A nanobody against a cupin protein from Chloroflexota

The starting design is a nanobody that rests mainly on a loop near the N-terminus of its target, an (S)-ureidoglycine aminohydrolase cupin domain-containing protein from Chloroflexota, and also touches the target's C-terminal residue.

Target sequence: MNASRQNITSTTVSETNLDPWPIGKENILSGDAEAYGTVLWQSKDKLLCNGVWSCTAGKFNWEYTWNETFYLTQGKMTISVNNAESTEYNAGDLVFIPNGTSTTWTIIEPVRKVFHLESETPLEF

Starting nanobody: DVQLVESGGGLVQPGGSLRLSCAASESISGVKFMAWYRQGPGEQRELVAVISKGGSEGYADSVKGRFTISRDNAKNMVYLLMSNLRPEDTAVYYCNRRAGEPWGQGTQVTVSS

Predicted structure:
């Protein structure tokens, strides 16, 4: 049995090629909200992953079934929890959203973020 | 391992149309995203279209407005309708779940005048 080897993986966030990652139609509230993303690395058990994500202007709901840490590198957006008051986030903000959170995202200026996901069940993309 | 059989490729003139089909050996009804990829000569495989379990579609900029992905979960089929084809679309086309393995043999699409 060959042991797997861990290698450093890396990307230049501003230049990372992103693939379409459509938001479910049932979650889109307004605008086109075209999302794109890529996974840089995923653990063998698929409980952890990280990567880069972007989204054009629009508004959508997202129900979290994992923990997310993200760092916003570009753009402007708001997030509200359970339809409460929105909080604005801008480039340079580090954000943590715990599993079980019901959110509404409003992308005001197209965003790009680095994310890390942690899940109790394997992540599927 | 799930097996994927792509078909429908061929030689077509610029501006022409083709419909690609993908048959999966196992149920795709629970698969969150199914996608079409392509790999041109000397190029890396790139995602060109994706469709969610609920029918939400996404497209690479290079094919947006010209390609349409669809999915028939009951028949375990994924389709790619390609219209207004260009020489740059020449590639071997593959279907898979997003970031999935293994790959099928693909189907060759050649756009030539």
């Amino acid at each position: 049995m060959n042991a797997s080897r861990q290698n450093i993986t890396s990307t230049t966030v501003s230049e990372t090629n992103l693939d379409p990652w459509p938001i479910g139609k049932e979650n889109i509230l307004s605008g086109d909200a075209e999302a794109y993303g890529t996974v840089l690395w995923q653990s063998k058990d698929k409980l952890l992953c990280n990567g880069v994500w972007s989204c054009t202007a629009g508004k959508f709901n997202w129900e979290y079934t994992w923990n997310e840490t993200f760092y916003l590198t570009q753009g402007k957006m708001t997030i509200s929890v359970n339809n409460a008051e929105s909080t604005e986030y801008n480039a340079g903000d580090l954000v943590f959203i715990p599993n079980g959170t019901s959110t509404t995202w409003t992308i005001i200026e197209p965003v790009r973020k680095v994310f890390h996901l942690e899940s109790e069940t394997p992540l599927e993309f | 391992d799930v097996q994927l059989v792509e078909s429908g490729g061929g030689l077509v003139q610029p501006g022409g149309s083709l419909r690609l089909s993908c048959a999966a050996s196992e149920s795709i009804s629970g698969v969150k995203f199914m996608a079409w990829y392509r790999q041109g000569p000397g190029e890396q495989r790139e995602l060109v279209a994706v469709i969610s379990k609920g029918g939400s579609e996404g497209y690479a900029d290079s094919v947006k407005g010209r390609f349409t992905i669809s999915r028939d979960n009951a028949k375990n089929m994924v389709y790619l309708l390609m219209s207004n084809l260009r020489p740059e679309d020449t590639a071997v086309y593959y279907c898979n779940r997003r970031a999935g393995e293994p790959w099928g043999q693909g189907t060759q699409v050649t756009v030539s005048s």

Numbering is sequential along each chain, without an antibody scheme. The nanobody's Phe33 (CDR1) and Arg98 (CDR3) both meet the target's Trp21 and Phe125. Its framework Leu47 lies against target Asp19 and Pro20, while Val50 and Ser56 (CDR2) contact target Pro22.

All structures and binding outcomes here are computational predictions, and none has been measured. Each variant is compared with its parent, the best design so far. Swaps are always in the nanobody.

The first swap is Phe33 to Asn, replacing a ring that packs against the target's Trp21, Pro22 and Phe125. The variant underperforms badly in silico and has no reliable pose. A small polar amide probably cannot cover those three rings.

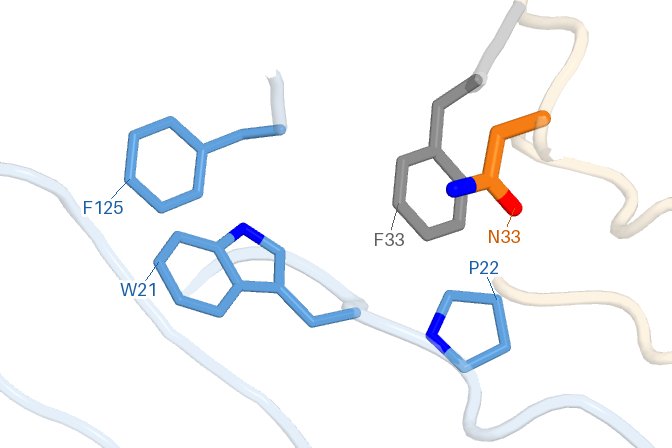
Phe33 to Asn beside target Trp21, Pro22 and Phe125, with the old side chain gray, the new one orange and target residues blue. Each close-up shows one of several predicted models, with close polar atoms joined by dashes; the description keeps to bonds found in a majority of the models.

Arg98 to Leu changes a residue that hydrogen-bonds to the target backbone at Pro20 and Gly37 and leans on Trp21 and Phe125. In silico it falls far below the parent, with no convincing placement. Leucine gives up those bonds, and its shape may offer too little in return.

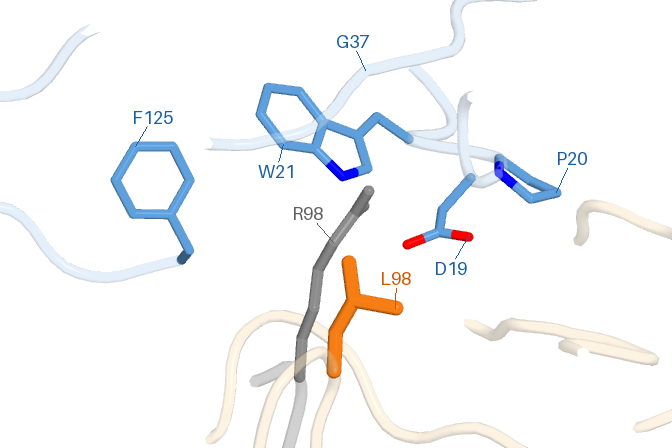
Arg98 to Leu near target Pro20, Trp21, Gly37 and Phe125.

Ser56 touches the target's Pro22 and hydrogen-bonds to the backbone of Ile23 and Lys25. Swapping Ser56 to Asn underperforms by a wide margin in silico, leaving the pose uncertain. Asparagine can also form hydrogen bonds, but may be too long to sit this close to the loop.

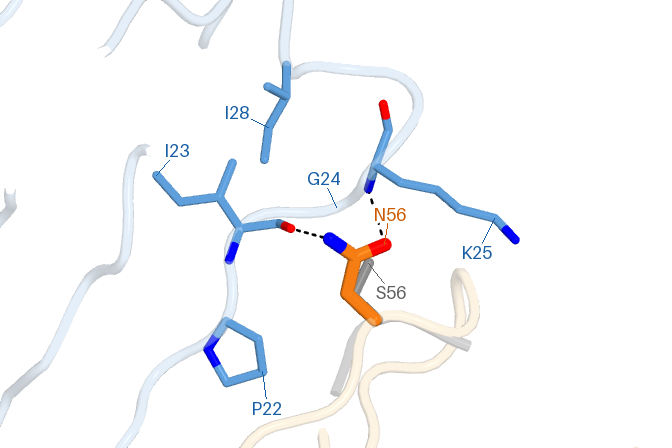
Ser56 to Asn near target Pro22, Ile23 and Lys25.

One variant combines Gly58 to Thr, Tyr59 to Arg and Arg97 to Tyr. Gly58 grazes target Pro20 and Pro22, Tyr59 grazes Pro20 and Tyr36, and Arg97 has no consistent partner. The trio greatly underperforms in silico. No dependable complex emerges, and no single swap can be blamed.

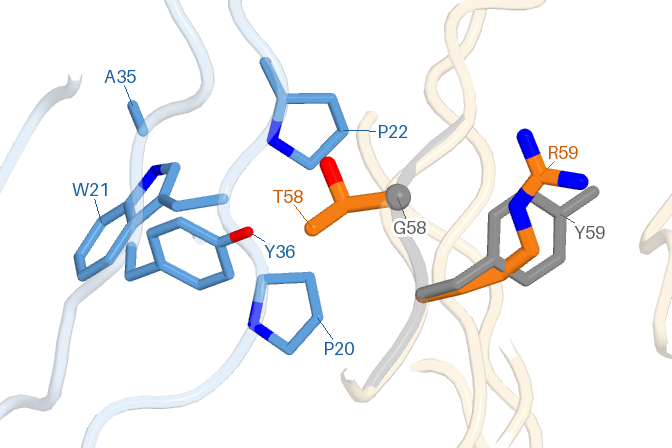
Gly58 to Thr and Tyr59 to Arg, laid onto the parent's pose near target Pro20, Pro22 and Tyr36.

Gly58 to Met alone puts a long side chain where glycine just brushes the two target prolines. This heavily underperforms in silico, without a settled pose. There may be little room here, or CDR2 may need glycine's backbone freedom.

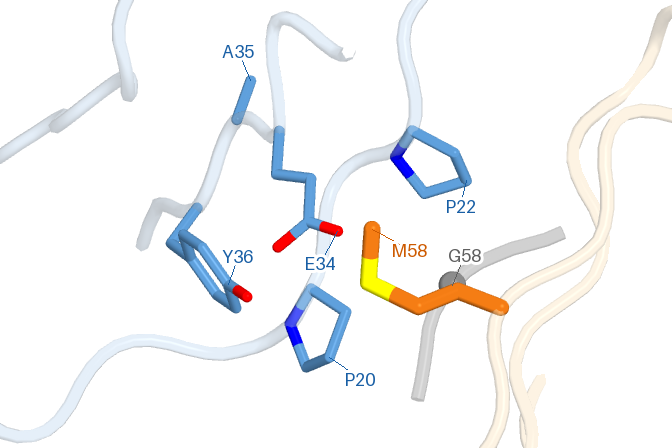
Gly58 to Met near target Pro20, Pro22 and Tyr36.

Gly55 to Asp adds a negative charge at a position in faint contact with the target's Lys25. The variant is level with the parent in silico and is not kept. The aspartate stays peripheral, forming no salt bridge with the lysine.

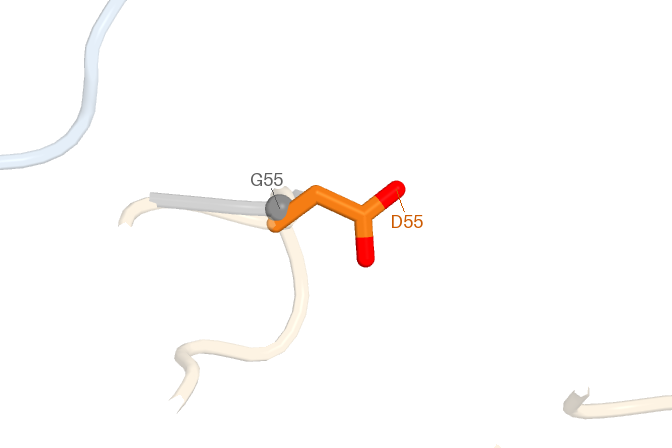
Gly55 to Asp, with no target residue close enough to be drawn.

Ser56 to Pro revisits the serine bonded to the target backbone at Ile23 and Lys25. It underperforms severely in silico, and its placement is unresolved. Proline has no hydrogen-bond donor and stiffens the chain, either of which could spoil the fit.

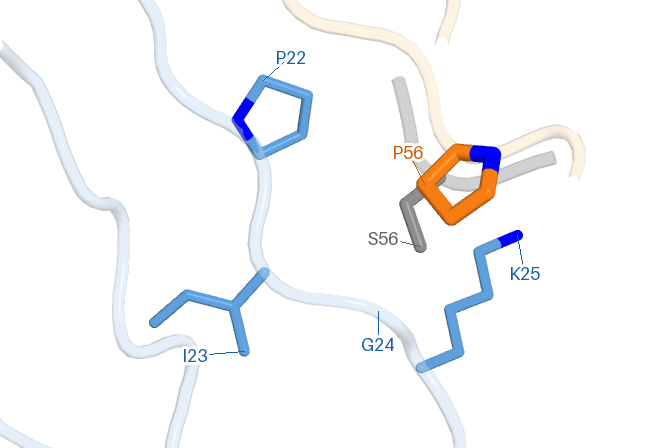
Ser56 to Pro near target Pro22, Ile23, Gly24 and Lys25.

Phe33 to Tyr adds a hydroxyl to the ring lying against target Trp21, Pro22 and Phe125. The variant outperforms the parent in silico and replaces it. Tyrosine keeps all three contacts and gains a hydrogen bond to the Pro22 backbone, which likely outweighs a bond lost between nanobody Lys64 and target Tyr36.

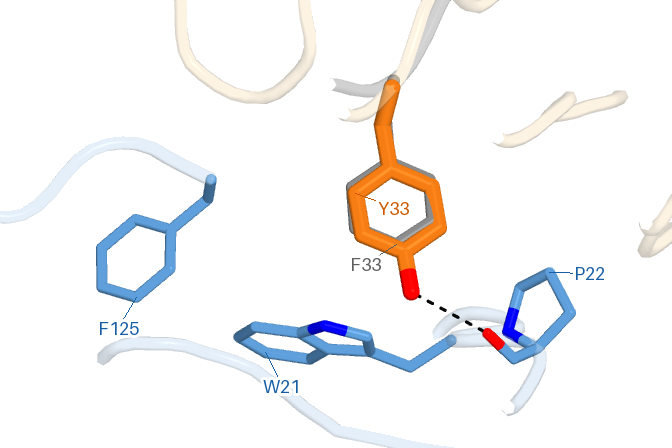
Phe33 to Tyr among target Trp21, Pro22 and Phe125.

Gly30 to Ser, Lys32 to Tyr and Gly54 to Gln come together. Neither glycine has a steady contact, and Lys32 only skims target Glu124 and Phe125. In silico, the combination underperforms sharply. Tyr32 packs against target Trp66 and Phe125 and makes a backbone bond with Glu124, while Ser30 and Gln54 graze Glu124 and Glu26, respectively. However, nanobody Tyr33 loses its bond to Pro22. That loss may matter, though the swap responsible is unknown.

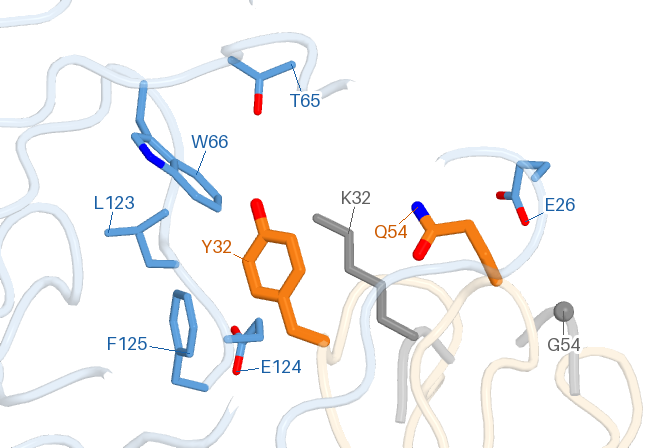
Lys32 to Tyr and Gly54 to Gln near target Glu26, Trp66, Glu124 and Phe125.

Another variant carries Tyr33 to Ser, Val50 to Pro and Tyr59 to Phe. Tyr33 meets the target's three rings, Val50 covers Pro20 and Pro22, and Tyr59 hardly reaches Pro20. It greatly underperforms in silico, with no trustworthy pose. Removing the ring at 33 is a plausible cause, but proline could also distort the strand at 50.

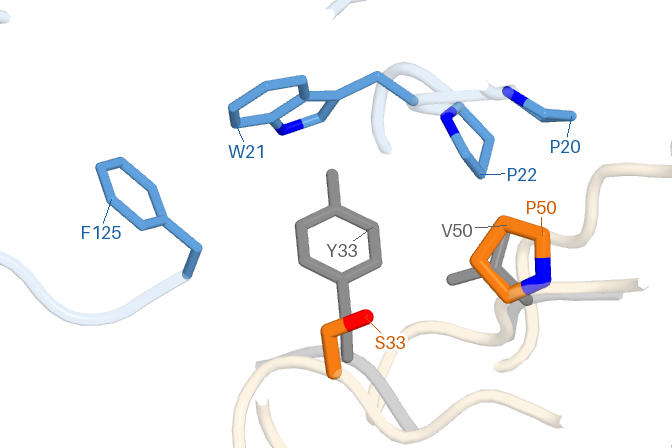
Tyr33 to Ser and Val50 to Pro, laid onto the parent's pose near target Pro20, Trp21, Pro22 and Phe125.

Lys32 to Glu, Tyr33 to Leu and Gly58 to Pro alter a light contact with the target's C-terminus, the ring against Trp21, and the glycine beside Pro20. The result lands far behind the parent in silico and cannot be placed with confidence. The causes are entangled, although swaps at 33 and 58 have each been costly alone.

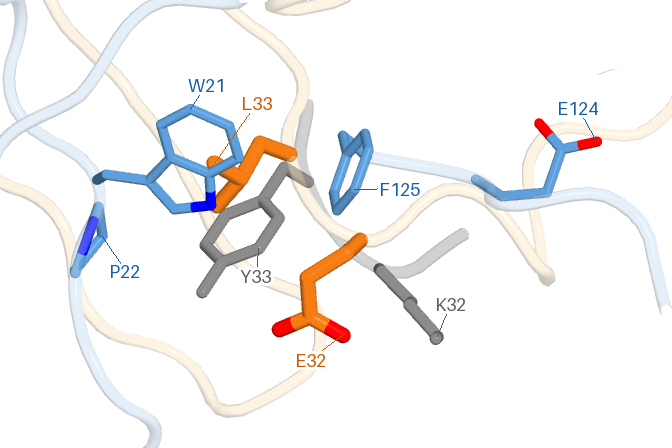
Tyr33 to Leu and Lys32 to Glu near target Trp21, Pro22, Glu124 and Phe125.

Next come Gly30 to Ser, Ser52 to Thr and Arg98 to Ile. The first two positions lack steady contacts, while Arg98 bonds to the target backbone and packs on Trp21 and Phe125. This variant outperforms in silico and becomes the parent. Ile98 keeps the aromatic contacts, Thr52 reaches target Pro22, and Ser30 brushes Glu124. Nanobody Lys32 and Tyr33 gain backbone bonds with Phe125, and Tyr33 also bonds to the Trp21 backbone, while Ser56 loses its Pro22 and Ile23 contacts.

Arginine's hydrogen bonds are evidently dispensable in this setting. Isoleucine may fit better than leucine did, but the surrounding sequence differs too, so the credit stays with all three swaps.

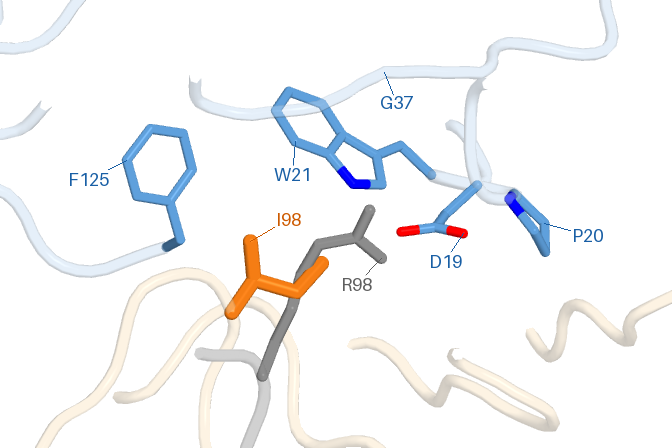
Arg98 to Ile near target Pro20, Trp21, Gly37 and Phe125.

Tyr33 to Lys, Ser56 to Ile and Ile98 to Phe replace both residues packed against target Trp21 and Phe125, plus the serine bonded to the Lys25 backbone. The variant underperforms drastically in silico and finds no clear pose. A charge among the rings, a lost hydroxyl and crowding at 98 could each contribute.

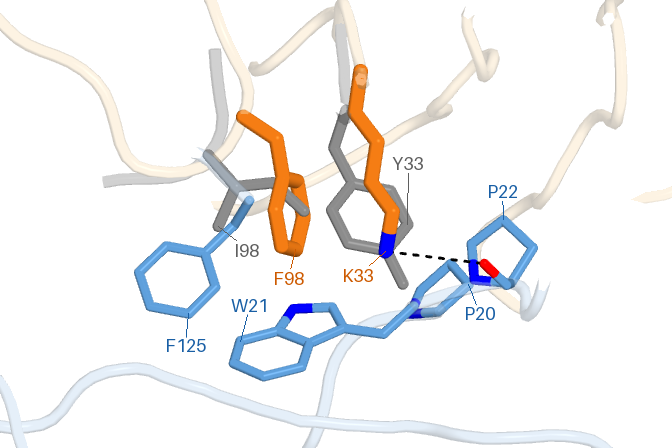
Tyr33 to Lys and Ile98 to Phe near target Trp21, Pro22 and Phe125.

Ala99 to Tyr enlarges a CDR3 residue resting on the target's Val39. It roughly matches the parent in silico, so alanine stays. The tyrosine touches target Trp21, Thr38, Val39 and Phe125, hydrogen-bonding to Thr38 and the Val39 backbone. These contacts do not explain the lack of gain.

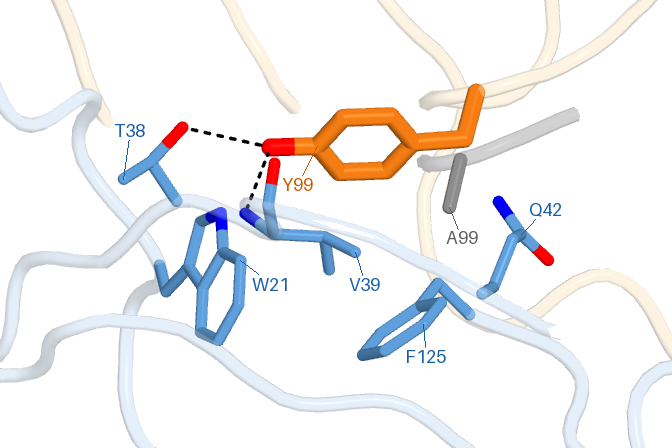
Ala99 to Tyr near target Trp21, Thr38, Val39 and Phe125.

Thr52 to Met lengthens a side chain that sits on target Pro22. The variant underperforms in silico, even though methionine extends the contact to Ile23 and Gly24. A compact residue may suit this spot better than a flexible one that must be held still on binding.

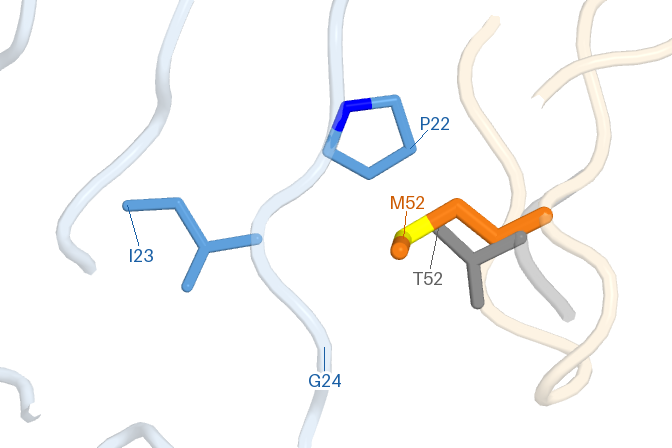
Thr52 to Met along target Pro22, Ile23 and Gly24.

Tyr59 to Val removes a ring that scarcely meets the target's Pro20. Performance in silico is essentially unchanged, and the parent stays. Valine makes the same glancing contact, suggesting that the ring contributes little.

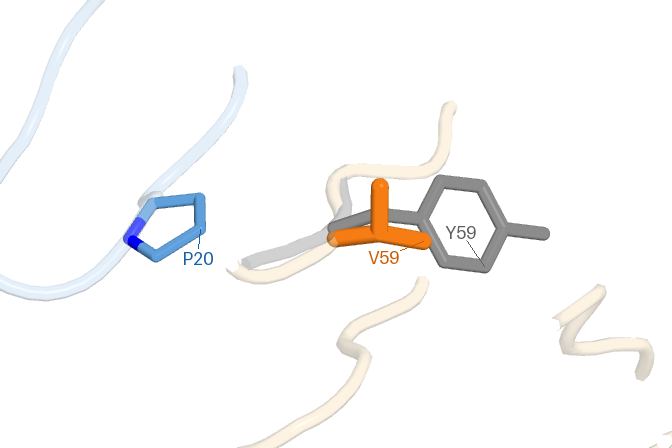
Tyr59 to Val near target Pro20.

Arg97 to Lys keeps a positive charge that lies close to the target's own positive Lys46. The variant ties with the parent in silico and is set aside. Lysine gains a salt bridge with target Glu124 but remains near Lys46, and an exposed ion pair may be worth little.

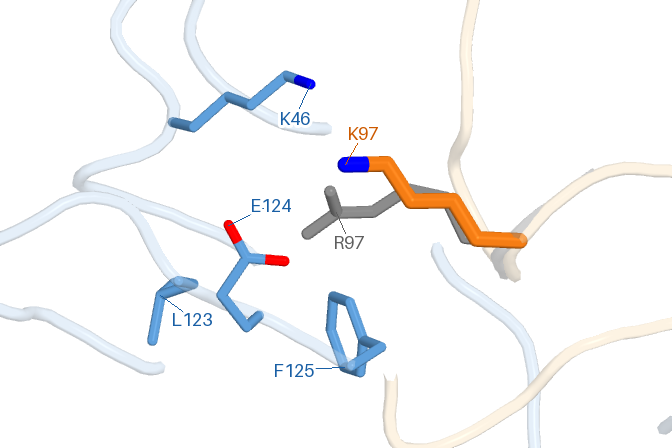
Arg97 to Lys near target Lys46 and Glu124.

Lys32 to Tyr, now by itself, changes a residue that packs on target Phe125 and shares a backbone bond with it. It outperforms the parent in silico and is kept. The ring lies against target Trp62 and Phe125 and hydrogen-bonds to the Gly24 backbone, while nanobody Ser56 gains contact with Gly24. Bridging the loop and the C-terminus probably helps. In the earlier triple swap this tyrosine met Trp66 instead, so its value seems to depend on the surrounding sequence.

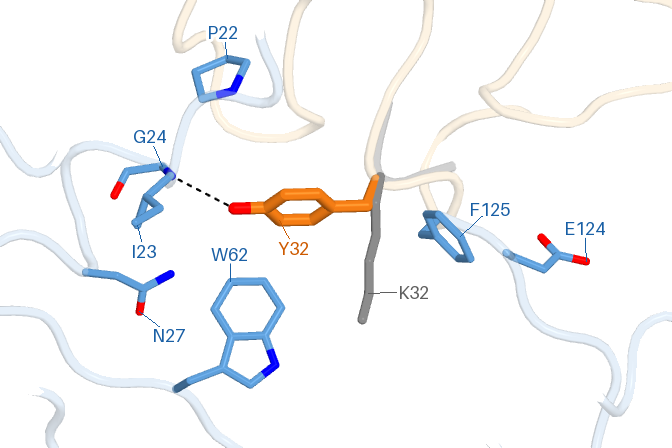
Lys32 to Tyr near target Gly24, Trp62 and Phe125.

That variant is the best overall. It carries Gly30 to Ser, Lys32 to Tyr, Phe33 to Tyr, Ser52 to Thr and Arg98 to Ile, and it far outperforms the starting design in silico, with a confidently predicted interface.

Final nanobody: DVQLVESGGGLVQPGGSLRLSCAASESISSVYYMAWYRQGPGEQRELVAVITKGGSEGYADSVKGRFTISRDNAKNMVYLLMSNLRPEDTAVYYCNRIAGEPWGQGTQVTVSS

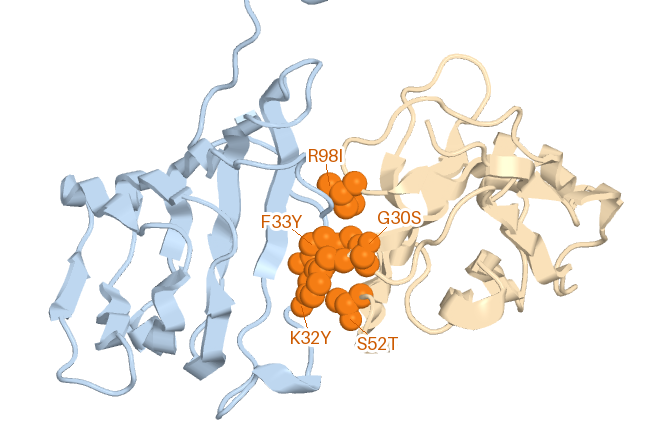
The final complex, with the target pale blue, the nanobody pale orange and side chains that differ from the start as orange spheres.

Against this target, the predictions favor covering Trp21, Pro22 and Phe125 while hydrogen-bonding to the loop's backbone. On the nanobody, that means an aromatic residue at 33, preferably tyrosine, and, in this sequence, a second tyrosine at 32 reaching target Trp62 and Gly24. Ile98 suits the aromatic patch in the company of Ser30 and the compact Thr52. Leu47 and Val50 supply nonpolar cover for the target's prolines, though neither was varied alone.

The predictions also favor keeping the small hydroxyl of Ser56 and the bare backbone of Gly58. They argue against nonaromatic residues at 33, methionine at 52, and leucine at 98 in the starting sequence. The swaps tried singly at 55, 59, 97 and 99 make little difference, even when they add contacts.